Mutating a minibinder against a bacterial pyridoxamine 5'-phosphate oxidase family protein

Target sequence: MMNLENYFTETKGTGIIASANREGEVNTAIFSRPHIAADGTMVFIMGDNRTHANLQANPHASFLFMEAAPGYRGSRFYLTKIAEEENDELVRELCRRCKEVNNPDSMRKRYVVYFYINKQLPLIGTEE

Starting binder, 89 residues: GLRLIELEKFEAKSEKELEKKVKKVIKKLKKKGFKGDESYFNFEENGNQPIPKLEKFEGGFENHVIIAVKYNKKKKKYEVLVRLYLNED

A model of the two together, with the target as the first chain:
Amino acid sequence: MMNLENYFTETKGTGIIASANREGEVNTAIFSRPHIAADGTMVFIMGDNRTHANLQANPHASFLFMEAAPGYRGSRFYLTKIAEEENDELVRELCRRCKEVNNPDSMRKRYVVYFYINKQLPLIGTEE
Amino acid sequence: GLRLIELEKFEAKSEKELEKKVKKVIKKLKKKGFKGDESYFNFEENGNQPIPKLEKFEGGFENHVIIAVKYNKKKKKYEVLVRLYLNED
């Protein structure tokens, strides 16, 4: 069994969250590596963006993580949003990796968003 | 706001004991109105351990309980954390 917090702390790569609105219109966006809480939930910091807006109406998401190494290594995660909060102290505490393209301006609202991990699959492969 | 509340924390020495204790927690939560999948807790799936999640819609909020299980190799025991994600006005 993989320790995901150590994995995301030690492994560089590109992360993409796929989300959809109530009608099923899909969006993808780049996110920094998440944190993993003690209960195994996956935690992202999000600004006031389309991903966050989609998740207000549709809690389902997918997170694709491709390692910064040859060979298409990484994982796909099926996610369900279970909670969120505005918590500036926690954002600062977690935000070592949140200087990403998505929200460079610190004046914007930031949310701590908690996801239950429904399933983890390898990046390359088919579920049979 | 959101509060993260530790409802229970316990250990189990075997898969059988773990299943028994987790089922009791699920039953207690269902009596309090939480709903969720009672499907078994299975270590045999692809290294991804199913973690029971229950939810309850109350007062305009959906609140979730996560029953997180981890095997501690040093202690040779399962460790369980039951955490409530509670929304309040």
């Amino acid at each position: 069994m993989m320790n995901l917090e150590n994995y995301f702390t030690e492994t560089k790569g590109t992360g993409i969250i796929a989300s959809a609105n109530r009608e099923g219109e899909v969006n993808t966006a780049i996110f920094s590596r998440p944190h993993i809480a003690a209960d195994g939930t996956m935690v992202f910091i999000m600004g006031d963006n389309r991903t966050h807006a989609n998740l207000q109406a549709n809690p389902h998401a997918s997170f694709l993580f491709m390692e910064a190494a040859p060979g298409y290594r990484g994982s796909r995660f099926y996610l369900t949003k279970i909670a969120e909060e505005e918590n500036d102290e926690l954002v600062r505490e977690l935000c070592r990796r949140c200087k990403e393209v998505n929200n460079p301006d610190s004046m914007r609202k930031r949310y701590v968003v908690y996801f239950y991990i429904n399933k983890q699959l390898p990046l390359i492969g088919t579920e049979e | 706001g959101l509060r993260l509340i530790e409802l229970e924390k316990f250990e189990a020495k075997s898969e059988k004991e773990l299943e028994k204790k987790v089922k009791k927690v699920i039953k207690k939560l269902k009596k309090k109105g939480f709903k969720g999948d009672e499907s078994y807790f299975n270590f045999e799936e692809n290294g991804n351990q199913p973690i029971p999640k229950l939810e309850k819609f109350e007062g305009g909020f959906e609140n979730h309980v996560i029953i997180a299980v981890k095997y501690n190799k040093k202690k040779k025991k399962y460790e369980v954390l039951v955490r409530l994600y509670l929304n309040e006005d």

The binder sets its strands against a patch of the target that includes the A38–D39 loop and strand residues T41, I82, A83, E85, Y114 and Y116. The patch is largely nonpolar, with the acidic D39 among the residues touched. Every structure here is computed, and every outcome reflects a model's assessment of the predicted interface, with nothing measured.

All mutations are in the binder. Each mutant is made from and compared with the baseline, the best design so far, which at first is the starting binder.

Mutant 1. What do L81→W and Y85→R do? Both lie on the binder's fifth strand. L81 rests against target A38 and D39, while Y85 hydrogen-bonds to target D39 and T41 and lies against I82, A83 and Y114. Result: The mutant underperforms badly in silico, and no reliable complex is predicted. Tryptophan may crowd the target's loop, and arginine may suit the nonpolar surface poorly.

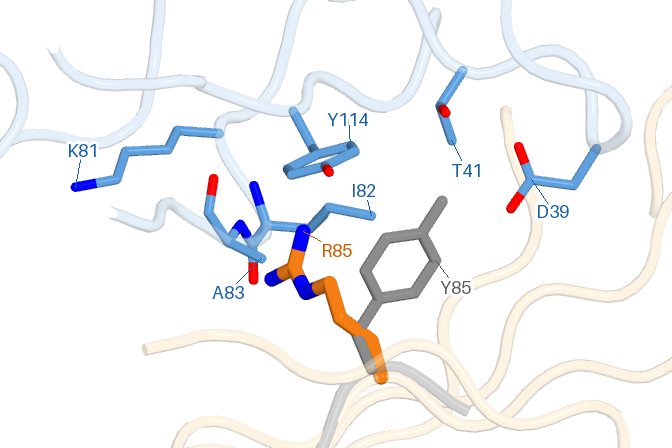
Y85→R overlaid on the baseline pose near target D39, T41, I82 and Y114, with the old side chain gray, the new one orange and target residues blue. These views use one predicted model apiece and draw its polar contacts as dashes; only those that persist from model to model count as bonds in the text.

Mutant 2. How does the binder take I66→R with Y85→L? I66, on the fourth strand, touches target D39, I82 and Y116, and Y85 shares the first two of these partners. Result: It underperforms by a wide margin in silico, with its placement left uncertain. Arginine probably brings charge into a hydrophobic contact, and leucine lacks tyrosine's ring and hydroxyl. Either could be responsible.

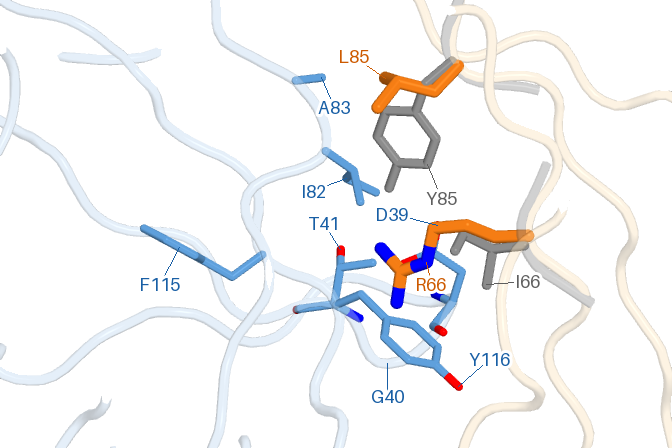
Y85→L and I66→R overlaid on the baseline pose near target D39, T41, I82 and Y116.

Mutant 3. What follows from L2→V and A68→G? L2, on the first strand, meets target A83, E85 and Y114. A68, on the fourth, sits against target D39. Result: This mutant outperforms the baseline in silico and replaces it. V2 keeps target A83 and E85 but loses Y114, and G68 only grazes D39. Binder I51 gains target G40, while binder K53 and I66 lose target I82 and Y116, respectively. These contacts do not readily explain the gain.

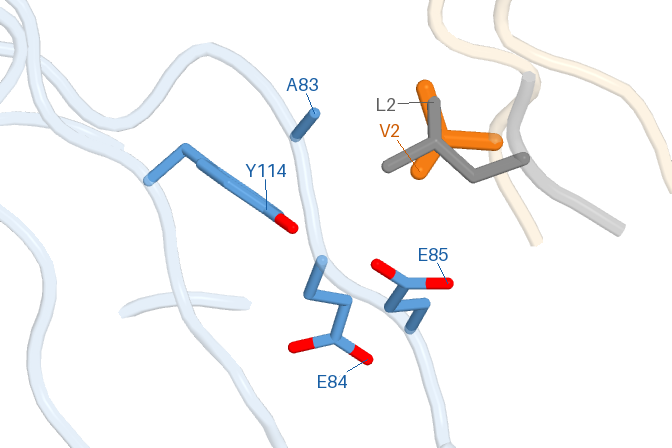
L2→V beside target A83, E85 and Y114.

Mutant 4. How do P52→L and Y85→F fare? P52, on the third strand, brushes target Y116, and Y85 hydrogen-bonds to target D39 and T41. Result: The pair underperforms in silico. L52 remains marginal, and binder N48 picks up target N3. F85 keeps the ring's packing but forms neither hydrogen bond, so the missing hydroxyl is the likelier cause.

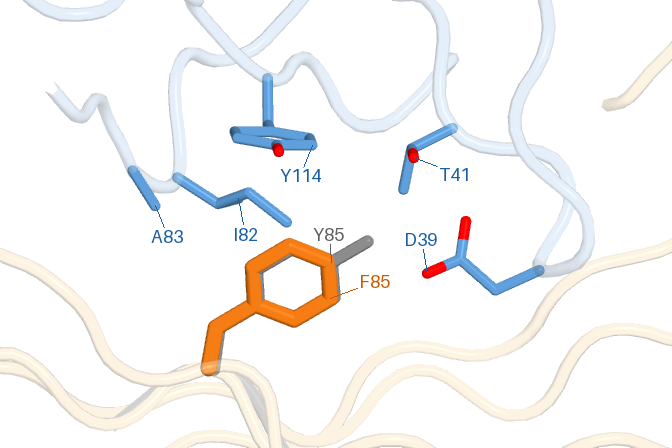
Y85→F among target D39, T41, I82, A83 and Y114.

Mutant 5. What about P52→G and G68→K? P52 has only slight contact with target Y116, as does G68 with target D39. Result: In silico the mutant underperforms severely, yielding no dependable pose. Although lysine could complement an aspartate, there may be no room for it here. Glycine may also loosen the third strand.

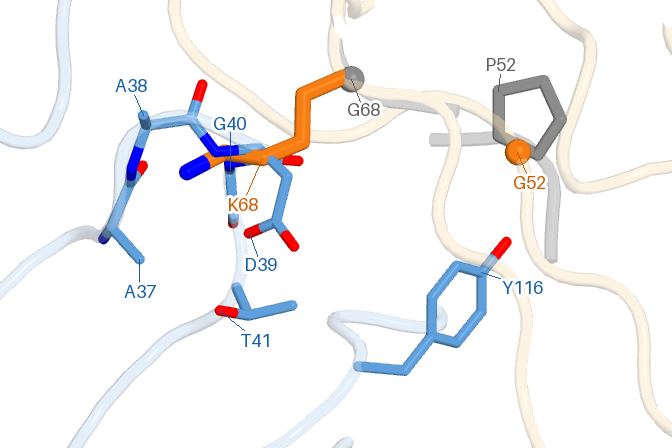
G68→K and P52→G overlaid on the baseline pose near target A38, D39 and Y116.

Mutant 6. What comes of P50→V with Y85→I? P50, on the third strand, skims target Y116 and N118, while Y85 spans the target surface from D39 to Y114. Result: The design underperforms heavily in silico and cannot be placed with confidence. Isoleucine offers neither a flat ring nor a hydrogen bond, a plausible cost, though V50 may contribute.

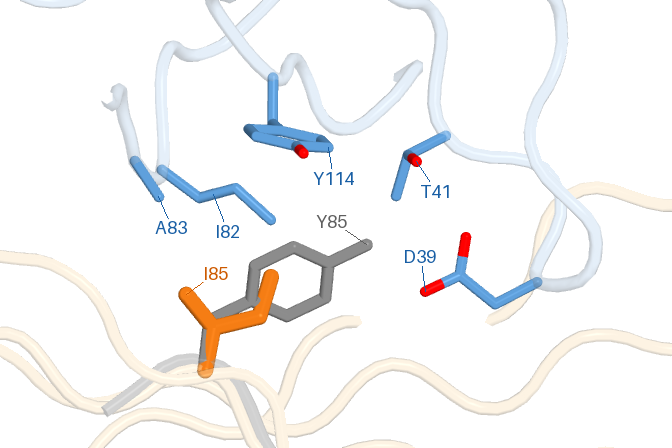
Y85→I overlaid on the baseline pose near target D39, T41, I82 and Y114.

Mutant 7. Where do K53→E and N87→A lead? K53, on the third strand, lies against target Y116. N87, on the fifth, hydrogen-bonds to the backbone of target I82. Result: They underperform sharply in silico, with no convincing complex. Alanine cannot make that side-chain bond, and glutamate may be unwelcome near a site already carrying acidic residues.

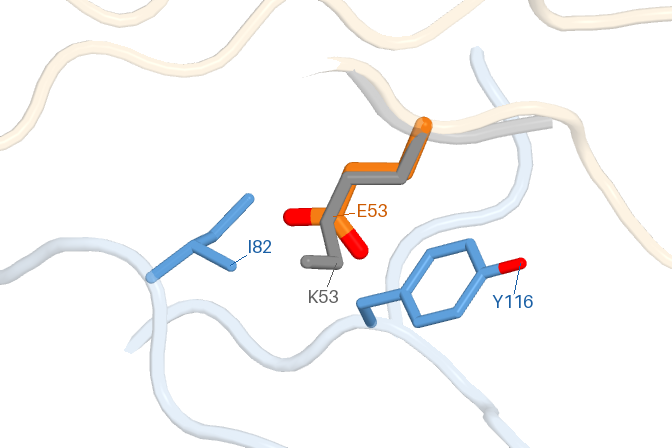
K53→E overlaid on the baseline pose near target I82 and Y116.

Mutant 8. What is the effect of N48→P and P52→A? N48, in a loop, touches target L4 and hydrogen-bonds to target Q120. P52 is at the fringe of target Y116. Result: The combination outperforms in silico and becomes the baseline. The pose shifts, bringing P48 onto target A38, while A52 stays peripheral. Binder P50 gains target G40 and binder I66 regains target Y116, but binder I51 loses target G40 and its backbone bond to Y116. Moving a proline may reshape this stretch for a closer fit, though neither mutation is tested alone.

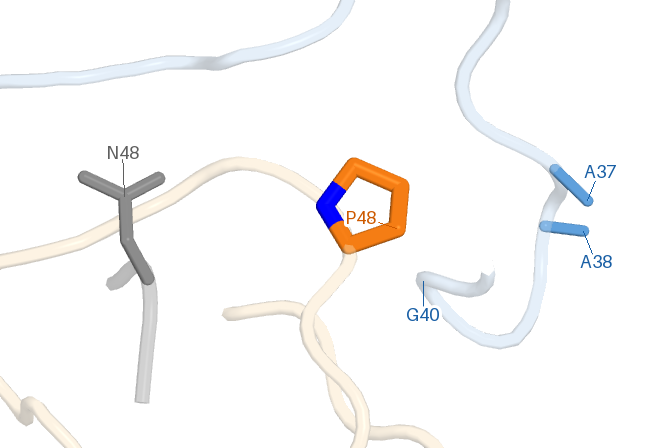
N48→P near target A37, A38 and G40, with the old binder overlaid on the new pose.

Mutant 9. How do Q49→T and Y85→W compare? Q49, on the third strand, grazes target D39 and G40, and Y85 bonds to target D39 and T41. Result: The mutant underperforms in silico. T49 makes only faint contacts. W85 keeps the packing and the bond to target D39, but not the one to T41. Binder N87 takes over binder H64's bond to the target I82 backbone, and binder L4 leaves target Y114. The larger ring may nudge its neighbors out of place.

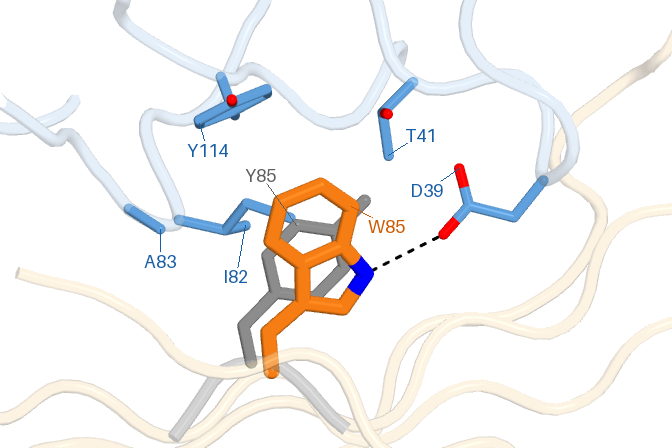
Y85→W among target D39, T41, I82, A83 and Y114.

Mutant 10. What happens with E45→R and P50→D? E45, in a loop, touches target M2, and P50 sits on target G40 and Y116. Result: Here the binder underperforms drastically in silico, and its pose is unresolved. Aspartate replaces a compact nonpolar contact with negative charge close to target D39, which may be costly. The charge reversal at binder position 45 could also matter.

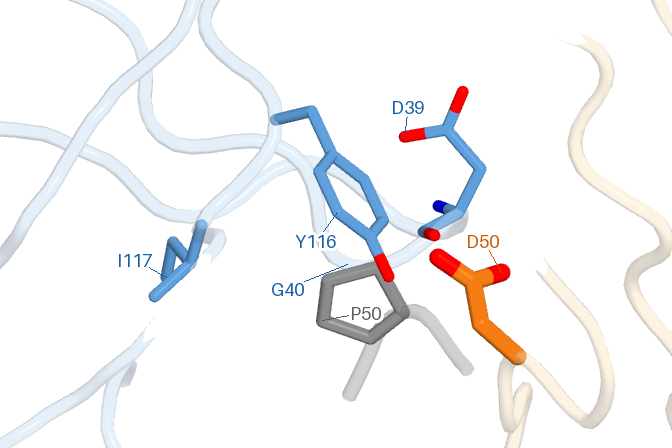
P50→D with target D39, G40, Y116 and I117.

Mutant 11. And E45→P with Y85→F? E45 leans on target M2, while the Y85 hydroxyl engages target D39 and T41. Result: Compared with the baseline, this underperforms in silico. P45 has no consistent partner, and F85 again packs without hydrogen bonds. Two setbacks with phenylalanine point toward the hydroxyl, although each includes a second mutation.

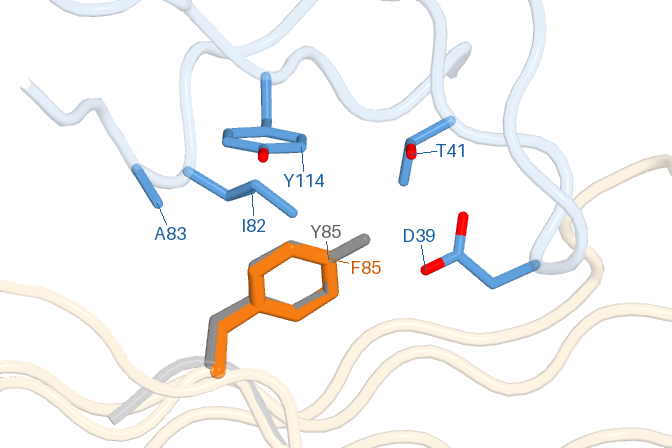
Y85→F beside target D39, T41, I82, A83 and Y114.

Mutant 12. What do Q49→S and R83→Y bring? Q49 lightly touches target D39 and G40. R83, on the fifth strand, forms a salt bridge with target D39. Result: The mutant underperforms greatly in silico, without a trustworthy pose. Since Q49 makes so little contact, losing the positive charge opposite the aspartate is the more probable cause.

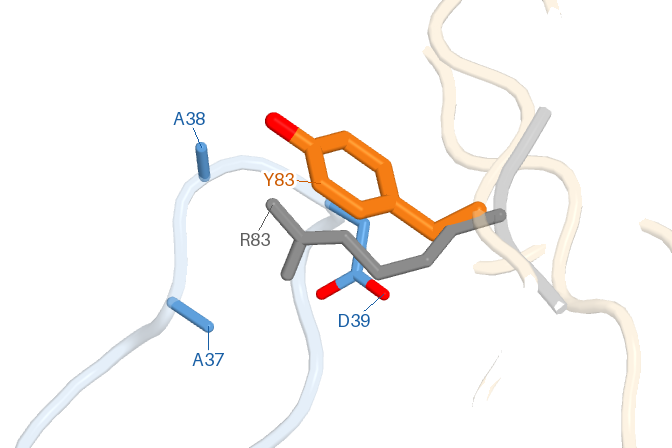
R83→Y with target A37, A38 and D39.

Mutant 13. How does the interface respond to E45→W and P50→Y? E45 contacts target M2, and P50 contacts target G40 and Y116. Result: The two aromatics underperform in silico. W45 meets target Y7 instead, and Y50 finds no lasting contact. Binder N46 gains target M1, but binder P48 leaves target A38 and binder H64 loses its bond to target I82. Tyrosine may be too bulky for the spot proline fills.

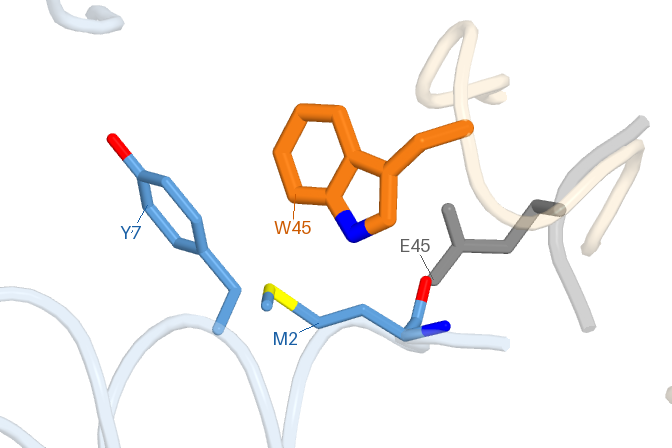
E45→W near target M2 and Y7, with the old binder overlaid on the new pose.

Mutant 14. What changes with L4→G and R83→Q? Binder L4, on the first strand, rests on target Y114, and R83 pairs with target D39. Result: In silico it underperforms by a long way, and no firm pose emerges. Glycine removes a hydrophobic contact and may weaken the strand. Neutral glutamine, like tyrosine before it, cannot supply the salt bridge.

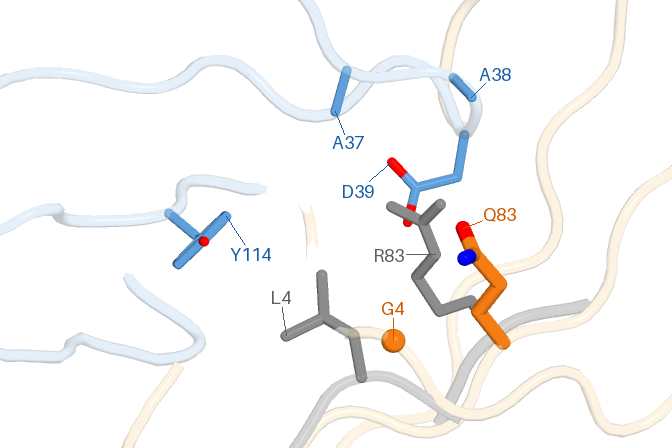
R83→Q and L4→G overlaid on the baseline pose near target D39 and Y114.

Mutant 15. What is the outcome of A52→V and H64→S? A52 skirts target Y116. H64, on the fourth strand, touches target I82 and hydrogen-bonds to its backbone. Result: The mutant roughly matches the baseline in silico and is not carried forward. V52 stays marginal, and S64 touches target I82 without the bond, suggesting that this bond is dispensable.

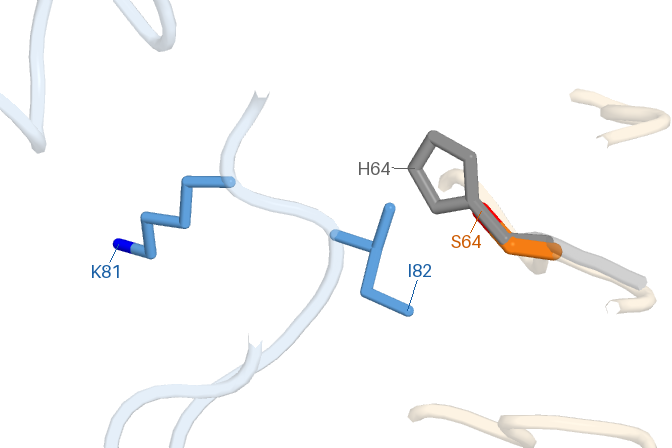
H64→S beside target K81 and I82.

Mutant 16. How do V2→L and N46→L perform? V2 lies against target A83 and E85, and N46, in a loop, brushes target N3. Result: Together they outperform the baseline in silico, and both are kept. L2 reaches target Y114 again. L46 packs against target M1 and makes a backbone hydrogen bond with M2. Binder E45 gains target N3 and L4, and binder S39 gains target Y116. A fuller grip on the target's N-terminus may explain the improvement, though the restored leucine could share the credit.

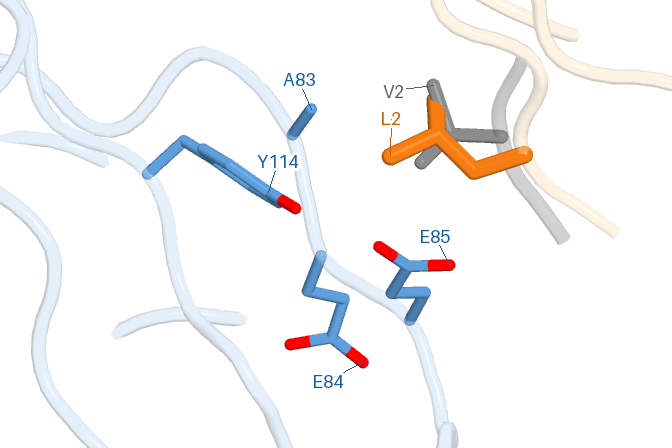
V2→L beside target A83, E85 and Y114.

The best design is mutant 16, which far outperforms the starting binder in silico and has a confidently predicted interface. It carries N46→L, N48→P, P52→A and A68→G, with position 2 back to leucine.

Final binder: GLRLIELEKFEAKSEKELEKKVKKVIKKLKKKGFKGDESYFNFEELGPQPIAKLEKFEGGFENHVIIGVKYNKKKKKYEVLVRLYLNED

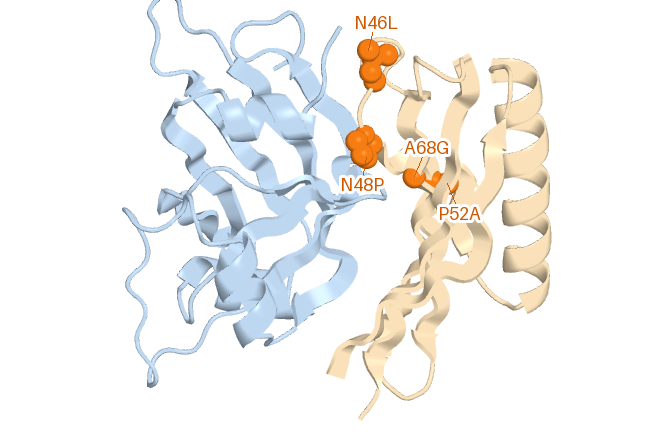
The final complex, with the target pale blue, the binder pale orange and side chains that differ from the start as orange spheres.

What does this target want from a binder? Because mutations come in pairs, preferences at single positions are inferences. The predictions favor surrounding target D39 with a positive arginine at binder position 83 and a tyrosine at 85, whose hydroxyl also bonds to target T41 while its ring covers I82, A83 and Y114. Every mutant replacing either residue underperforms.

Around that pair, the predictions favor aliphatic side chains at binder positions 2, 4, 66 and 81, against target Y114, I82, Y116 and A38. They also favor compact prolines at binder 48 and 50, very little bulk at 68, and a loop at 44–46 that makes backbone bonds to target M2 and lays a leucine on M1. Binder positions 52 and 64 appear to allow some variation. The changes to avoid, on these predictions, are added charge at binder 66 or 68, acids at 50 or 53, large aromatics at 50 or 81, and any loss of the salt bridge or hydrogen bond to target D39.